The target is a glutaredoxin family protein from Bacteria candidate phyla.

Target sequence: MSNSTPQIIVYSASWCAFCHAAKQYFDKLGVAYTERDVEQNPQYAEESVEKSGQMGIPVIDINGTVIVGFDRPKIDAALAAAKS

Starting nanobody, numbered sequentially along the chain: QVQLVETGGGLVQPGGSLRLSCTASGFTFSDYNMNWVRQAPGKGLEWLSGILASRGSAYYADSVKGRFTISRDNAKNTLYLQMNSLQPDDTAVYFCAKGLWMAISSSGYVIYAKYWGQGTQVTVSS

Predicted structure:
């Protein structure tokens, strides 16, 4: 019982350059993701902080694996694990 | 109009304690996450602690974890930072912030906040 298509959530804000970089990377890979803007929705802000334990963005959730910041090696590992 | 006013700074000896206060006005204080940030002489901004509005969950930078405690009193529109076991490198201007987020990469972060107080000076020196 493996996941063939990862569920990806990106917690972000419109002014955040590293958030844009993460989204551009997923676009380059052709991988779908859900964006949750932390400034427009207080519930998304709470989710981001509770998942990551800190006030930074992007917070990237790949099938429950939480990655703080645009960290390509960790993102690549989580994507590889999700396809197994 | 949003105002944040920090008080409680001062001169303290190493190992001492201080309690900082941030009095807020111009918004519904209980609806917003609040944060403490400091700036040491000649250095950039350092995020220290945040507290969530919804549950009051508190989060800390590793540099202050176990020594500092963030809390809030919504009835008084006041945010607190209890600072224990102070060391000389805690010397800084301390700010409270509303609407704070950090843009994070693998190598660091940049702090963004919409509103800041004027800051209160903390000096730890023998």
């Amino acid at each position: 019982m493996s996941n063939s298509t990862p569920q990806i959530i990106v917690y972000s804000a419109s002014w955040c350059a590293f958030c844009h970089a993460a989204k551009q990377y997923f676009d380059k890979l052709g991988v779908a993701y859900t964006e949750r803007d932390v400034e427009q929705n207080p519930q998304y802000a709470e989710e981001s902080v509770e998942k990551s334990g800190q006030m930074g963005i992007p917070v990237i959730d790949i099938n429950g694996t939480v990655i703080v910041g645009f960290d390509r090696p960790k993102i690549d590992a989580a994507l590889a694990a999700a396809k197994s | 109009q949003v105002q944040l006013v920090e008080t409680g700074g001062g001169l303290v000896q190493p190992g001492g304690s201080l309690r900082l206060s941030c009095t807020a006005s111009g918004f519904t204080f209980s609806d917003y996450n609040m944060n403490w940030v400091r700036q040491a002489p000649g250095k950039g901004l350092e995020w220290l602690s945040g507290i969530l509005a919804s549950r009051g969950s508190a989060y800390y930078a590793d540099s202050v974890k176990g020594r500092f405690t963030i809390s809030r009193d919504n009835a008084k529109n006041t945010l607190y930072l209890q600072m224990n076991s102070l060391q000389p490198d805690d010397t800084a201007v301390y700010f409270c912030a509303k609407g704070l987020w950090m843009a994070i990469s693998s190598s660091g972060y940049v702090i963004y906040a919409k509103y800041w107080g004027q800051g209160t000076q903390v000096t730890v020196s023998s």

All structures and binding effects described here come from computation, not from experiment.

## Round 1

What happens when two binder tyrosines become leucines, Y59L in CDR2 and Y112L in CDR3? Predicted binding is reduced, so the starting sequence remains the working design. Y59 rests against the target's V49 and G53, and Y112 against its W15. Leucine may be a poor replacement for one or both broad rings, but the variant cannot be placed reliably on the target, so its contacts are unknown.

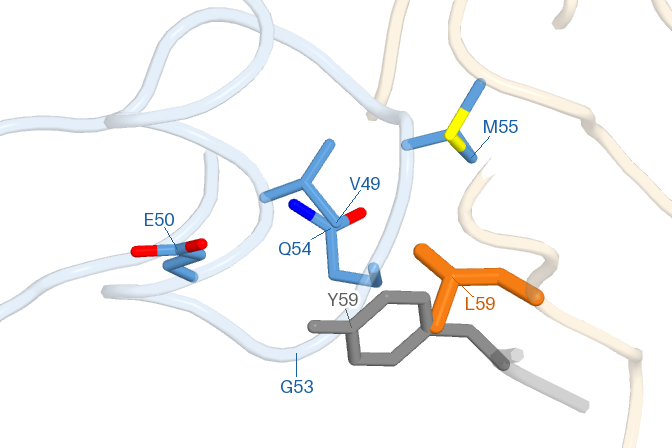
Y59L beside target V49, G53 and M55, with the old side chain in gray, the new one in orange and target residues in blue. In every panel, a dashed line is a polar contact in that particular model; the text goes by what most predictions agree on, which may be fewer bonds.

## Round 2

How does a negative charge in CDR3, S105D, fare? Predicted binding is improved, and the substitution is kept. The serine touches only the target's F18, whereas the aspartate reaches both F18 and F70. Next door, binder S106 gains a backbone hydrogen bond with F70. No salt bridge appears, so the benefit may come from how the loop settles.

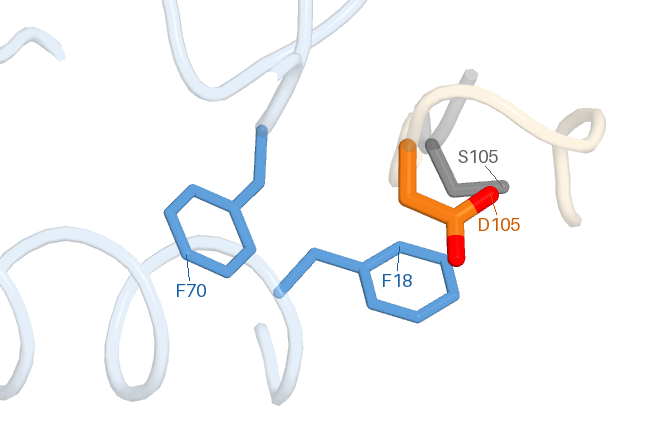
S105D with target F18 and F70.

## Round 3

What comes of pairing N33L in CDR1 with M102Q in CDR3? The pair is predicted to be helpful and joins the working design. N33 has no lasting contact, while leucine lays its nonpolar side chain against A45 and E46 on a target helix. Position 102 leaves the target's M55–I57 stretch for C16 and F18, and hydrogen bonds to the backbone of A17 and F18.

Elsewhere, binder Y32 meets target P42, and binder A53 and S54 gain backbone hydrogen bonds to E46. Binder R55 loses its salt bridge to E46, and I104 lets go of target V68 and F70. Neither substitution can be credited alone.

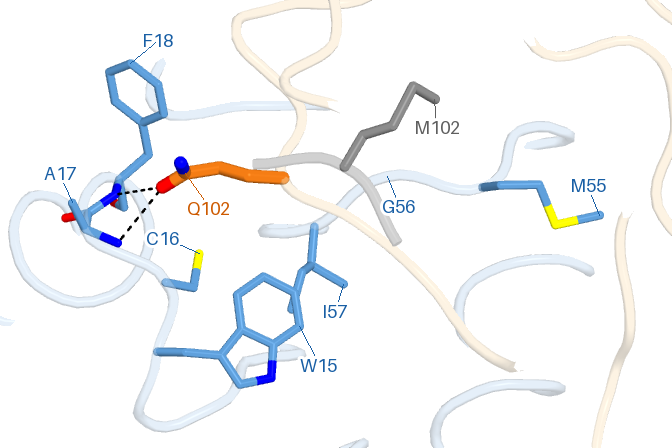
M102Q with target C16, A17, F18, M55 and I57.

## Round 4

Does the smaller, more polar side chain of I104T make a difference in CDR3? Predicted binding is essentially unchanged, and isoleucine stays. In this arrangement of the loop, either residue leans on the target's F18. Threonine is also branched and retains a methyl group, which may be enough for that contact.

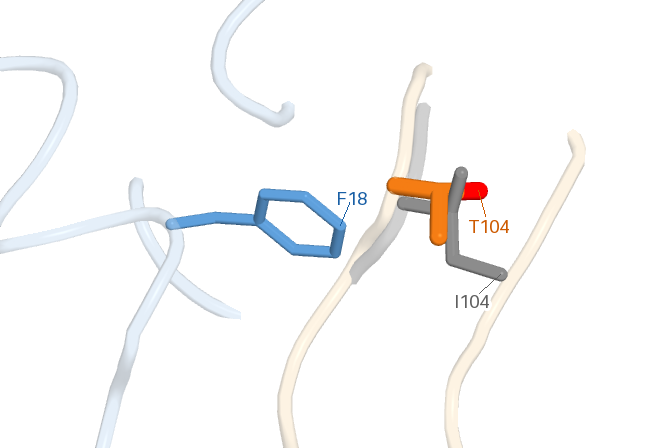
I104T beside target F18.

## Round 5

What if CDR3 gives up two aromatic rings, through W101I and Y109N? Predicted binding is much stronger, and both substitutions are carried forward. W101 lies against target M55 and makes backbone hydrogen bonds with M55 and I57, while isoleucine only grazes W15. Y109 contacts target Q54 and G56, but asparagine finds no regular partner.

These local losses do not explain the gain, which may come from the loop reseating. Binder A103 now reaches target F18, I104 recovers its backbone bond with F70, and Q102 pairs with the backbone of I57. The share due to each substitution is unknown.

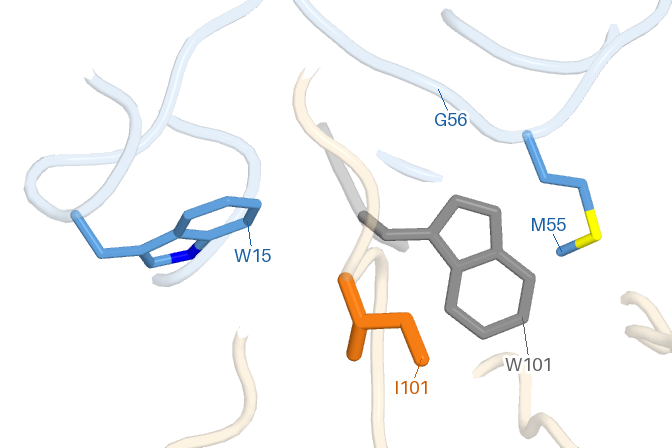
W101I with target W15, M55 and G56.

## Round 6

What follows from adding an aspartate with L33D and removing one with D105S? Predicted binding is greatly reduced, and neither is kept. L33 sits on the target's nonpolar A45 and M55, whereas aspartate ends up against E46, where like charges probably repel. Position 105 touches target F18 either way, and binder S106 gains a contact with D71. Since D105S undoes an earlier gain, it may add to the damage.

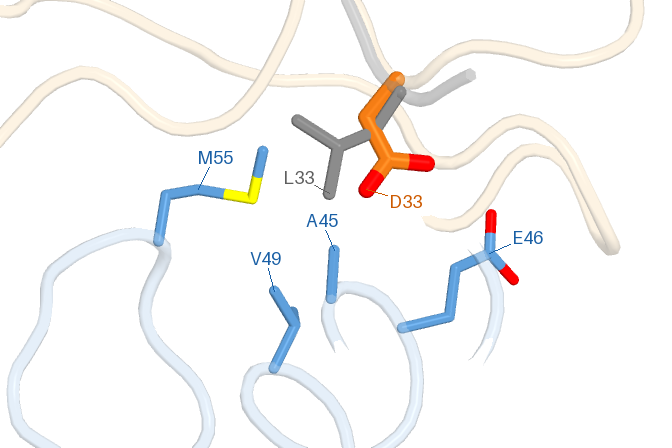
L33D with target A45, E46, V49 and M55.

## Round 7

Does returning a ring to CDR3 with I101Y matter? It is predicted to be harmless but no real help, so I101 remains. Where isoleucine skims target W15, tyrosine lies on M55 and G56 and makes backbone bonds with M55 and I57. In exchange, binder Q102 loses its bond to I57, and A103 leaves W15 and C16. The gains and losses seem to cancel.

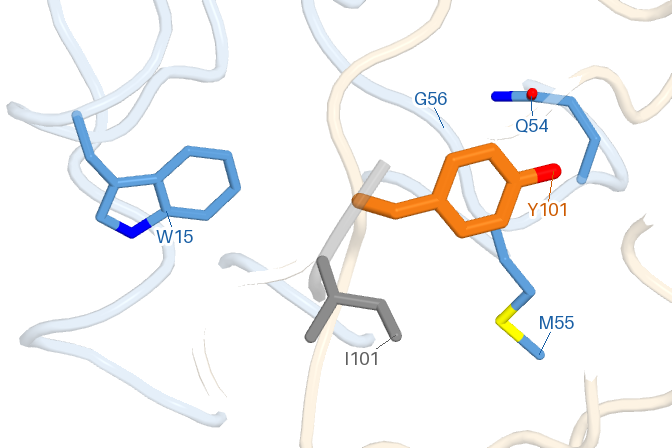
I101Y with target W15, Q54, M55 and G56.

## Round 8

How do the larger CDR3 side chains of A103V and I104W perform? Predicted binding is weaker, and the pair is dropped. Valine keeps alanine's contacts with target W15, C16 and F18. Tryptophan preserves the backbone bonds to target I57 and F70 and still touches G56 and V68, but loses G69. The extra bulk may fit less well, although such similar contacts offer little explanation.

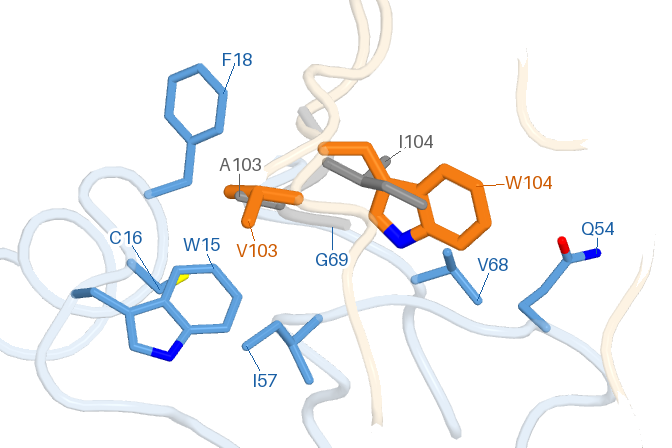
A103V and I104W with target W15, C16, F18, I57, V68 and G69.

## Round 9

And if the same positions shrink, with A103G and I104T? This is predicted to be very harmful, so the working design stands. Glycine has no methyl group to offer the target's W15, C16 and F18, and merely brushes I57. Threonine loses isoleucine's nonpolar contacts and its backbone bonds to target I57 and F70.

I104T was tolerated in round 4, when the residue sat on F18. Its present site may be more demanding, or the flexible glycine may unsettle the loop.

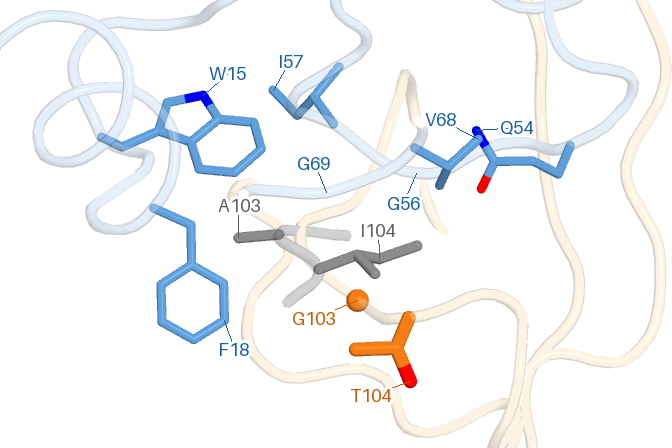
A103G and I104T with target W15, F18, G56, I57, V68 and G69.

## Round 10

What is the effect of trimming CDR3 with L100G and Y112A? Predicted binding is far weaker, and both are discarded. L100 covers a nonpolar patch formed by the target's V38, A45 and M55, while glycine makes only glancing contact with W15 and M55. Alanine at 112 hardly reaches target W15, on which the tyrosine rests. Lost hydrophobic packing at either site or both is the likely cause.

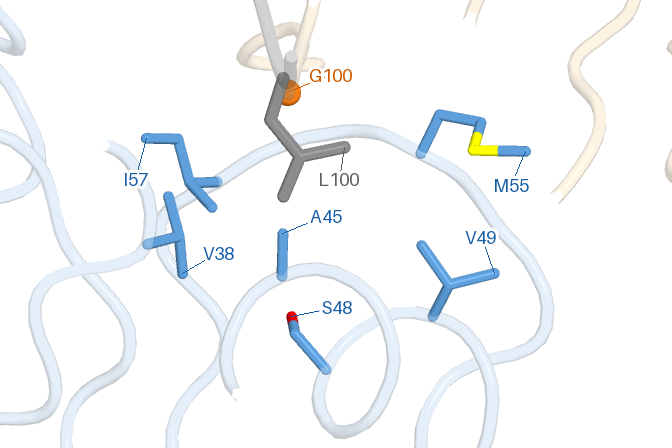
L100G with target V38, A45, V49 and M55.

## Round 11

How does CDR1 respond to D31N and L33F? Predicted binding is sharply reduced, and the pair is left behind. Position 31 gives up only a faint contact with target P42. Phenylalanine keeps leucine's partners, A45 and M55, and adds E46. However, binder L100 loses target M55, A103 loses F18, and I104 loses its backbone bond with F70. The larger ring may be displacing CDR3, though D31N could also contribute.

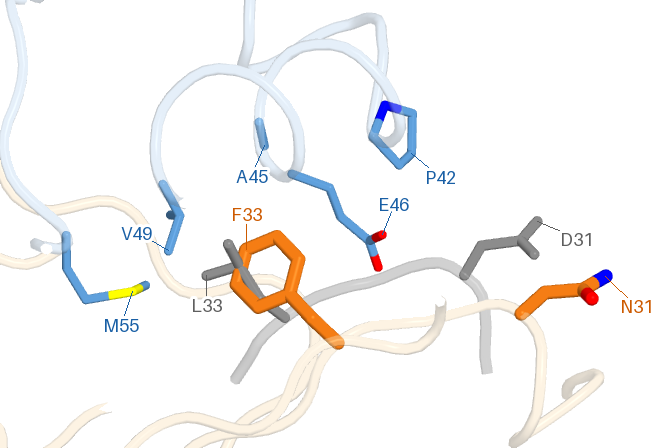
D31N and L33F with target P42, A45, E46 and M55.

## Round 12

What does a long, positively charged side chain do in A103K? On its own, it is predicted to be very harmful, so alanine stays. Lysine abandons the target's W15, C16 and F18 to lie on G56 and hydrogen bond with Q54 and the I57 backbone. Binder I104 in turn loses G56 and I57. The alanine's site probably cannot hold lysine, forcing the loop to shift.

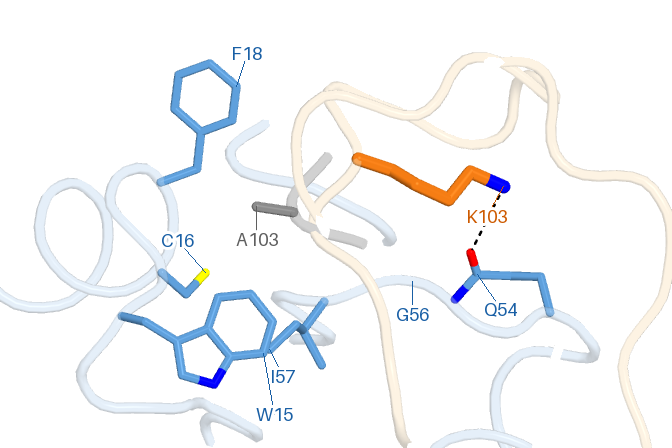
A103K with target W15, C16, F18, Q54, G56 and I57.

## Round 13

What about D31E in CDR1 together with G50D in CDR2? Predicted binding is much weaker, and neither is adopted. Either acid at 31 only just reaches target P42. At 50, aspartate presses on target M55, which glycine scarcely touches, and binder L33 loses its own contact with that methionine. A charged group intruding on this nonpolar cluster is a plausible cause.

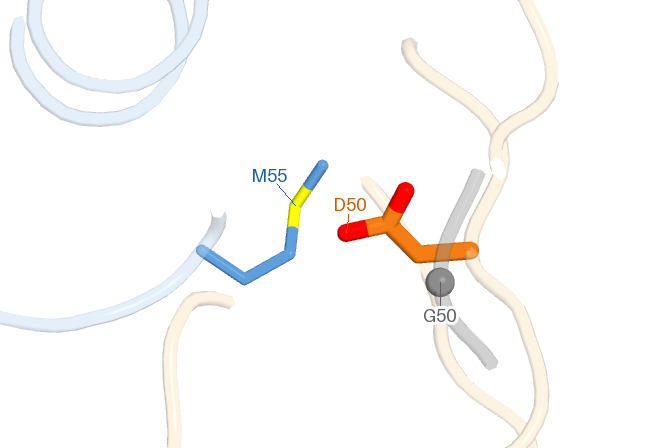
G50D beside target M55.

## Round 14

What happens with two glycines in CDR3, A103G and D105G? Predicted binding is reduced, leaving the working design as it is. Position 103 comes away from the target's W15, C16 and F18, and position 105 trades F18 for light contact with Q54 and V68. Between them, binder I104 loses target G69 and its backbone bond to I57. Missing side chains and added flexibility may both loosen this segment.

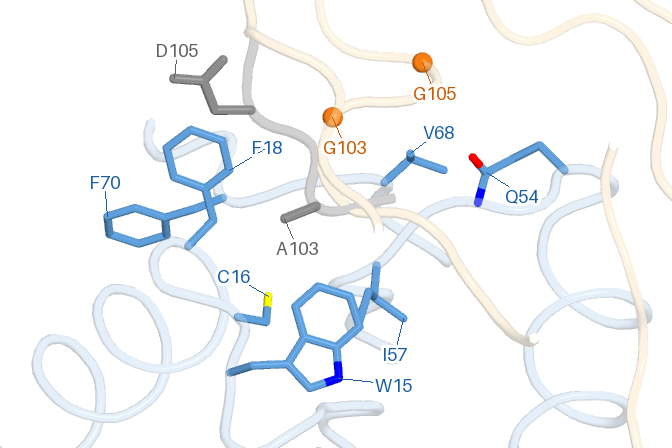
A103G and D105G with target W15, C16, F18, Q54, I57 and V68.

## Round 15

Where does combining I104S with Y112L lead? It leads to far weaker predicted binding, and the pair is set aside. Leucine at 112 still meets target W15. Serine at 104 moves to F18, giving up the target's G56, V68 and G69 and the backbone bonds to I57 and F70. A small polar residue may be unable to anchor the loop there, but Y112L also appeared in the weaker design of round 1 and may share the blame.

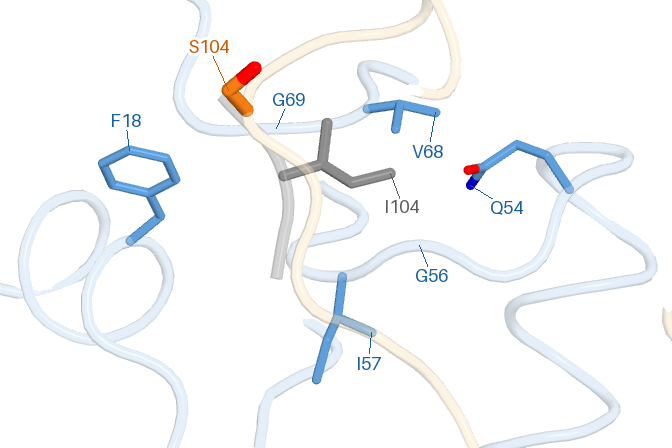
I104S with target F18, G56, I57, V68 and G69.

## Round 16

How do opposite charges, G50E in CDR2 and Q102R in CDR3, work out? Together they are predicted to be highly harmful, and they are not retained. Arginine keeps glutamine's backbone bond to target I57, but both new side chains now lie against M55. Binder L33 loses M55, and Y59 loses G53. As in round 13, an acid at 50 coincides with L33 leaving the methionine, suggesting that charge or bulk fits poorly here.

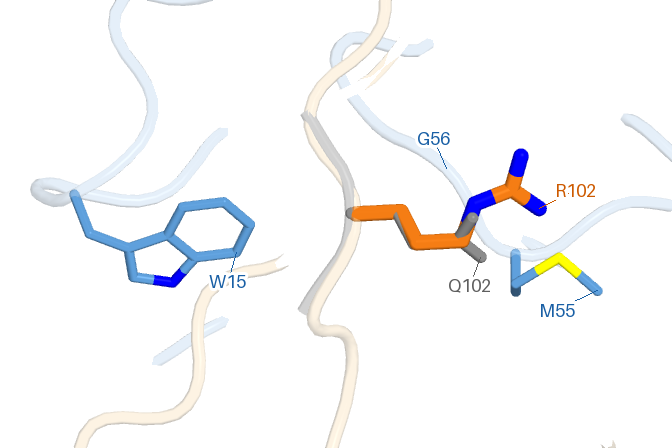
Q102R with target W15, M55 and G56.

## Round 17

Does exchanging a hydroxyl for an amide in CDR2, S54N, alter anything? Predicted binding is about the same, so serine remains. Asparagine preserves both the backbone and side-chain hydrogen bonding to target E46 and adds some packing against it. Both residues can donate a hydrogen bond to glutamate, which may be all this position needs.

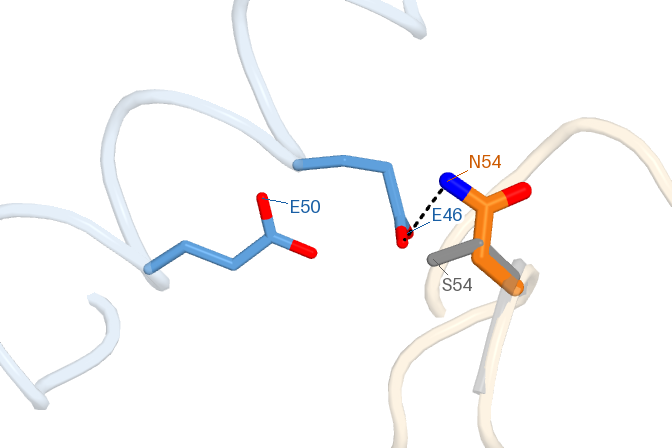
S54N with target E46 and E50.

## Round 18

What results when L33D is paired with I101W? Predicted binding is greatly reduced, and neither enters the working design. Aspartate retains only a trace of leucine's contact with target A45 and M55, while tryptophan settles on M55 and G56 instead of skimming W15. Binder Y32 loses target P42, and A53 and S54 lose their backbone bonds to E46. The hold on the target helix seems to slacken, though both substitutions alter positions involved in earlier gains and either could contribute.

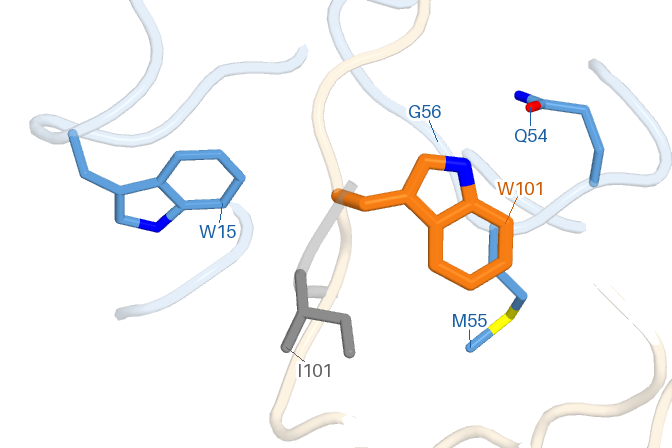
I101W with target W15, Q54, M55 and G56.

## The final design

The best design overall is the one reached in round 5. It carries N33L, W101I, M102Q, S105D and Y109N, and has a confidently modelled interface and much stronger predicted binding than the start.

Final sequence: QVQLVETGGGLVQPGGSLRLSCTASGFTFSDYLMNWVRQAPGKGLEWLSGILASRGSAYYADSVKGRFTISRDNAKNTLYLQMNSLQPDDTAVYFCAKGLIQAIDSSGNVIYAKYWGQGTQVTVSS

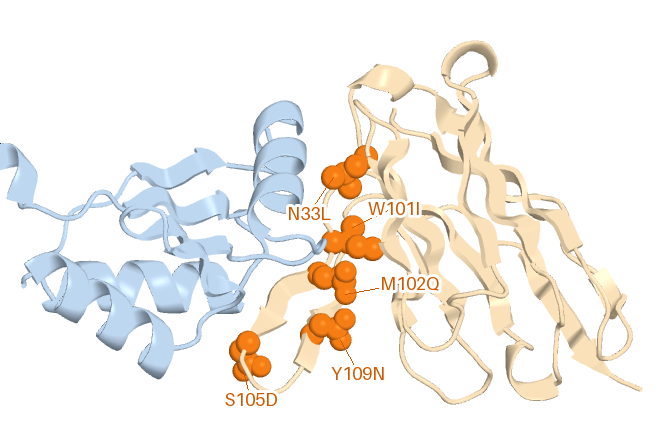
The whole final complex, with the target in pale blue, the binder in pale orange and side chains that differ from the start as orange spheres.

## What this target wants

The predictions favor a CDR3 that pairs its backbone with the target's loops, through binder Q102 and I104 to I57 and through I104 to F70. They favor a small alanine at 103 against the target's W15, C16 and F18, isoleucine at 104 against G56, V68 and G69, and aspartate over serine at 105 beside F18. Position 101 accepts isoleucine or tyrosine.

Around this core, the best model covers the target's V38, A45, V49 and M55 with the binder's hydrophobic L33, W47, L52, Y59 and L100, and rests Y112 on target W15. Target E46 is well served by a hydrogen bond donor at binder position 54, either serine or asparagine.

The predictions argue against acids at binder positions 33 and 50, extra bulk at 33, 103 and 104, and stripping side chains from 100, 103, 104 and 112. Apart from A103K, these warnings come from paired substitutions, so the overall pattern is firmer than the verdict on any one residue: keep the nonpolar patches snugly covered, and keep charge away from the target's M55.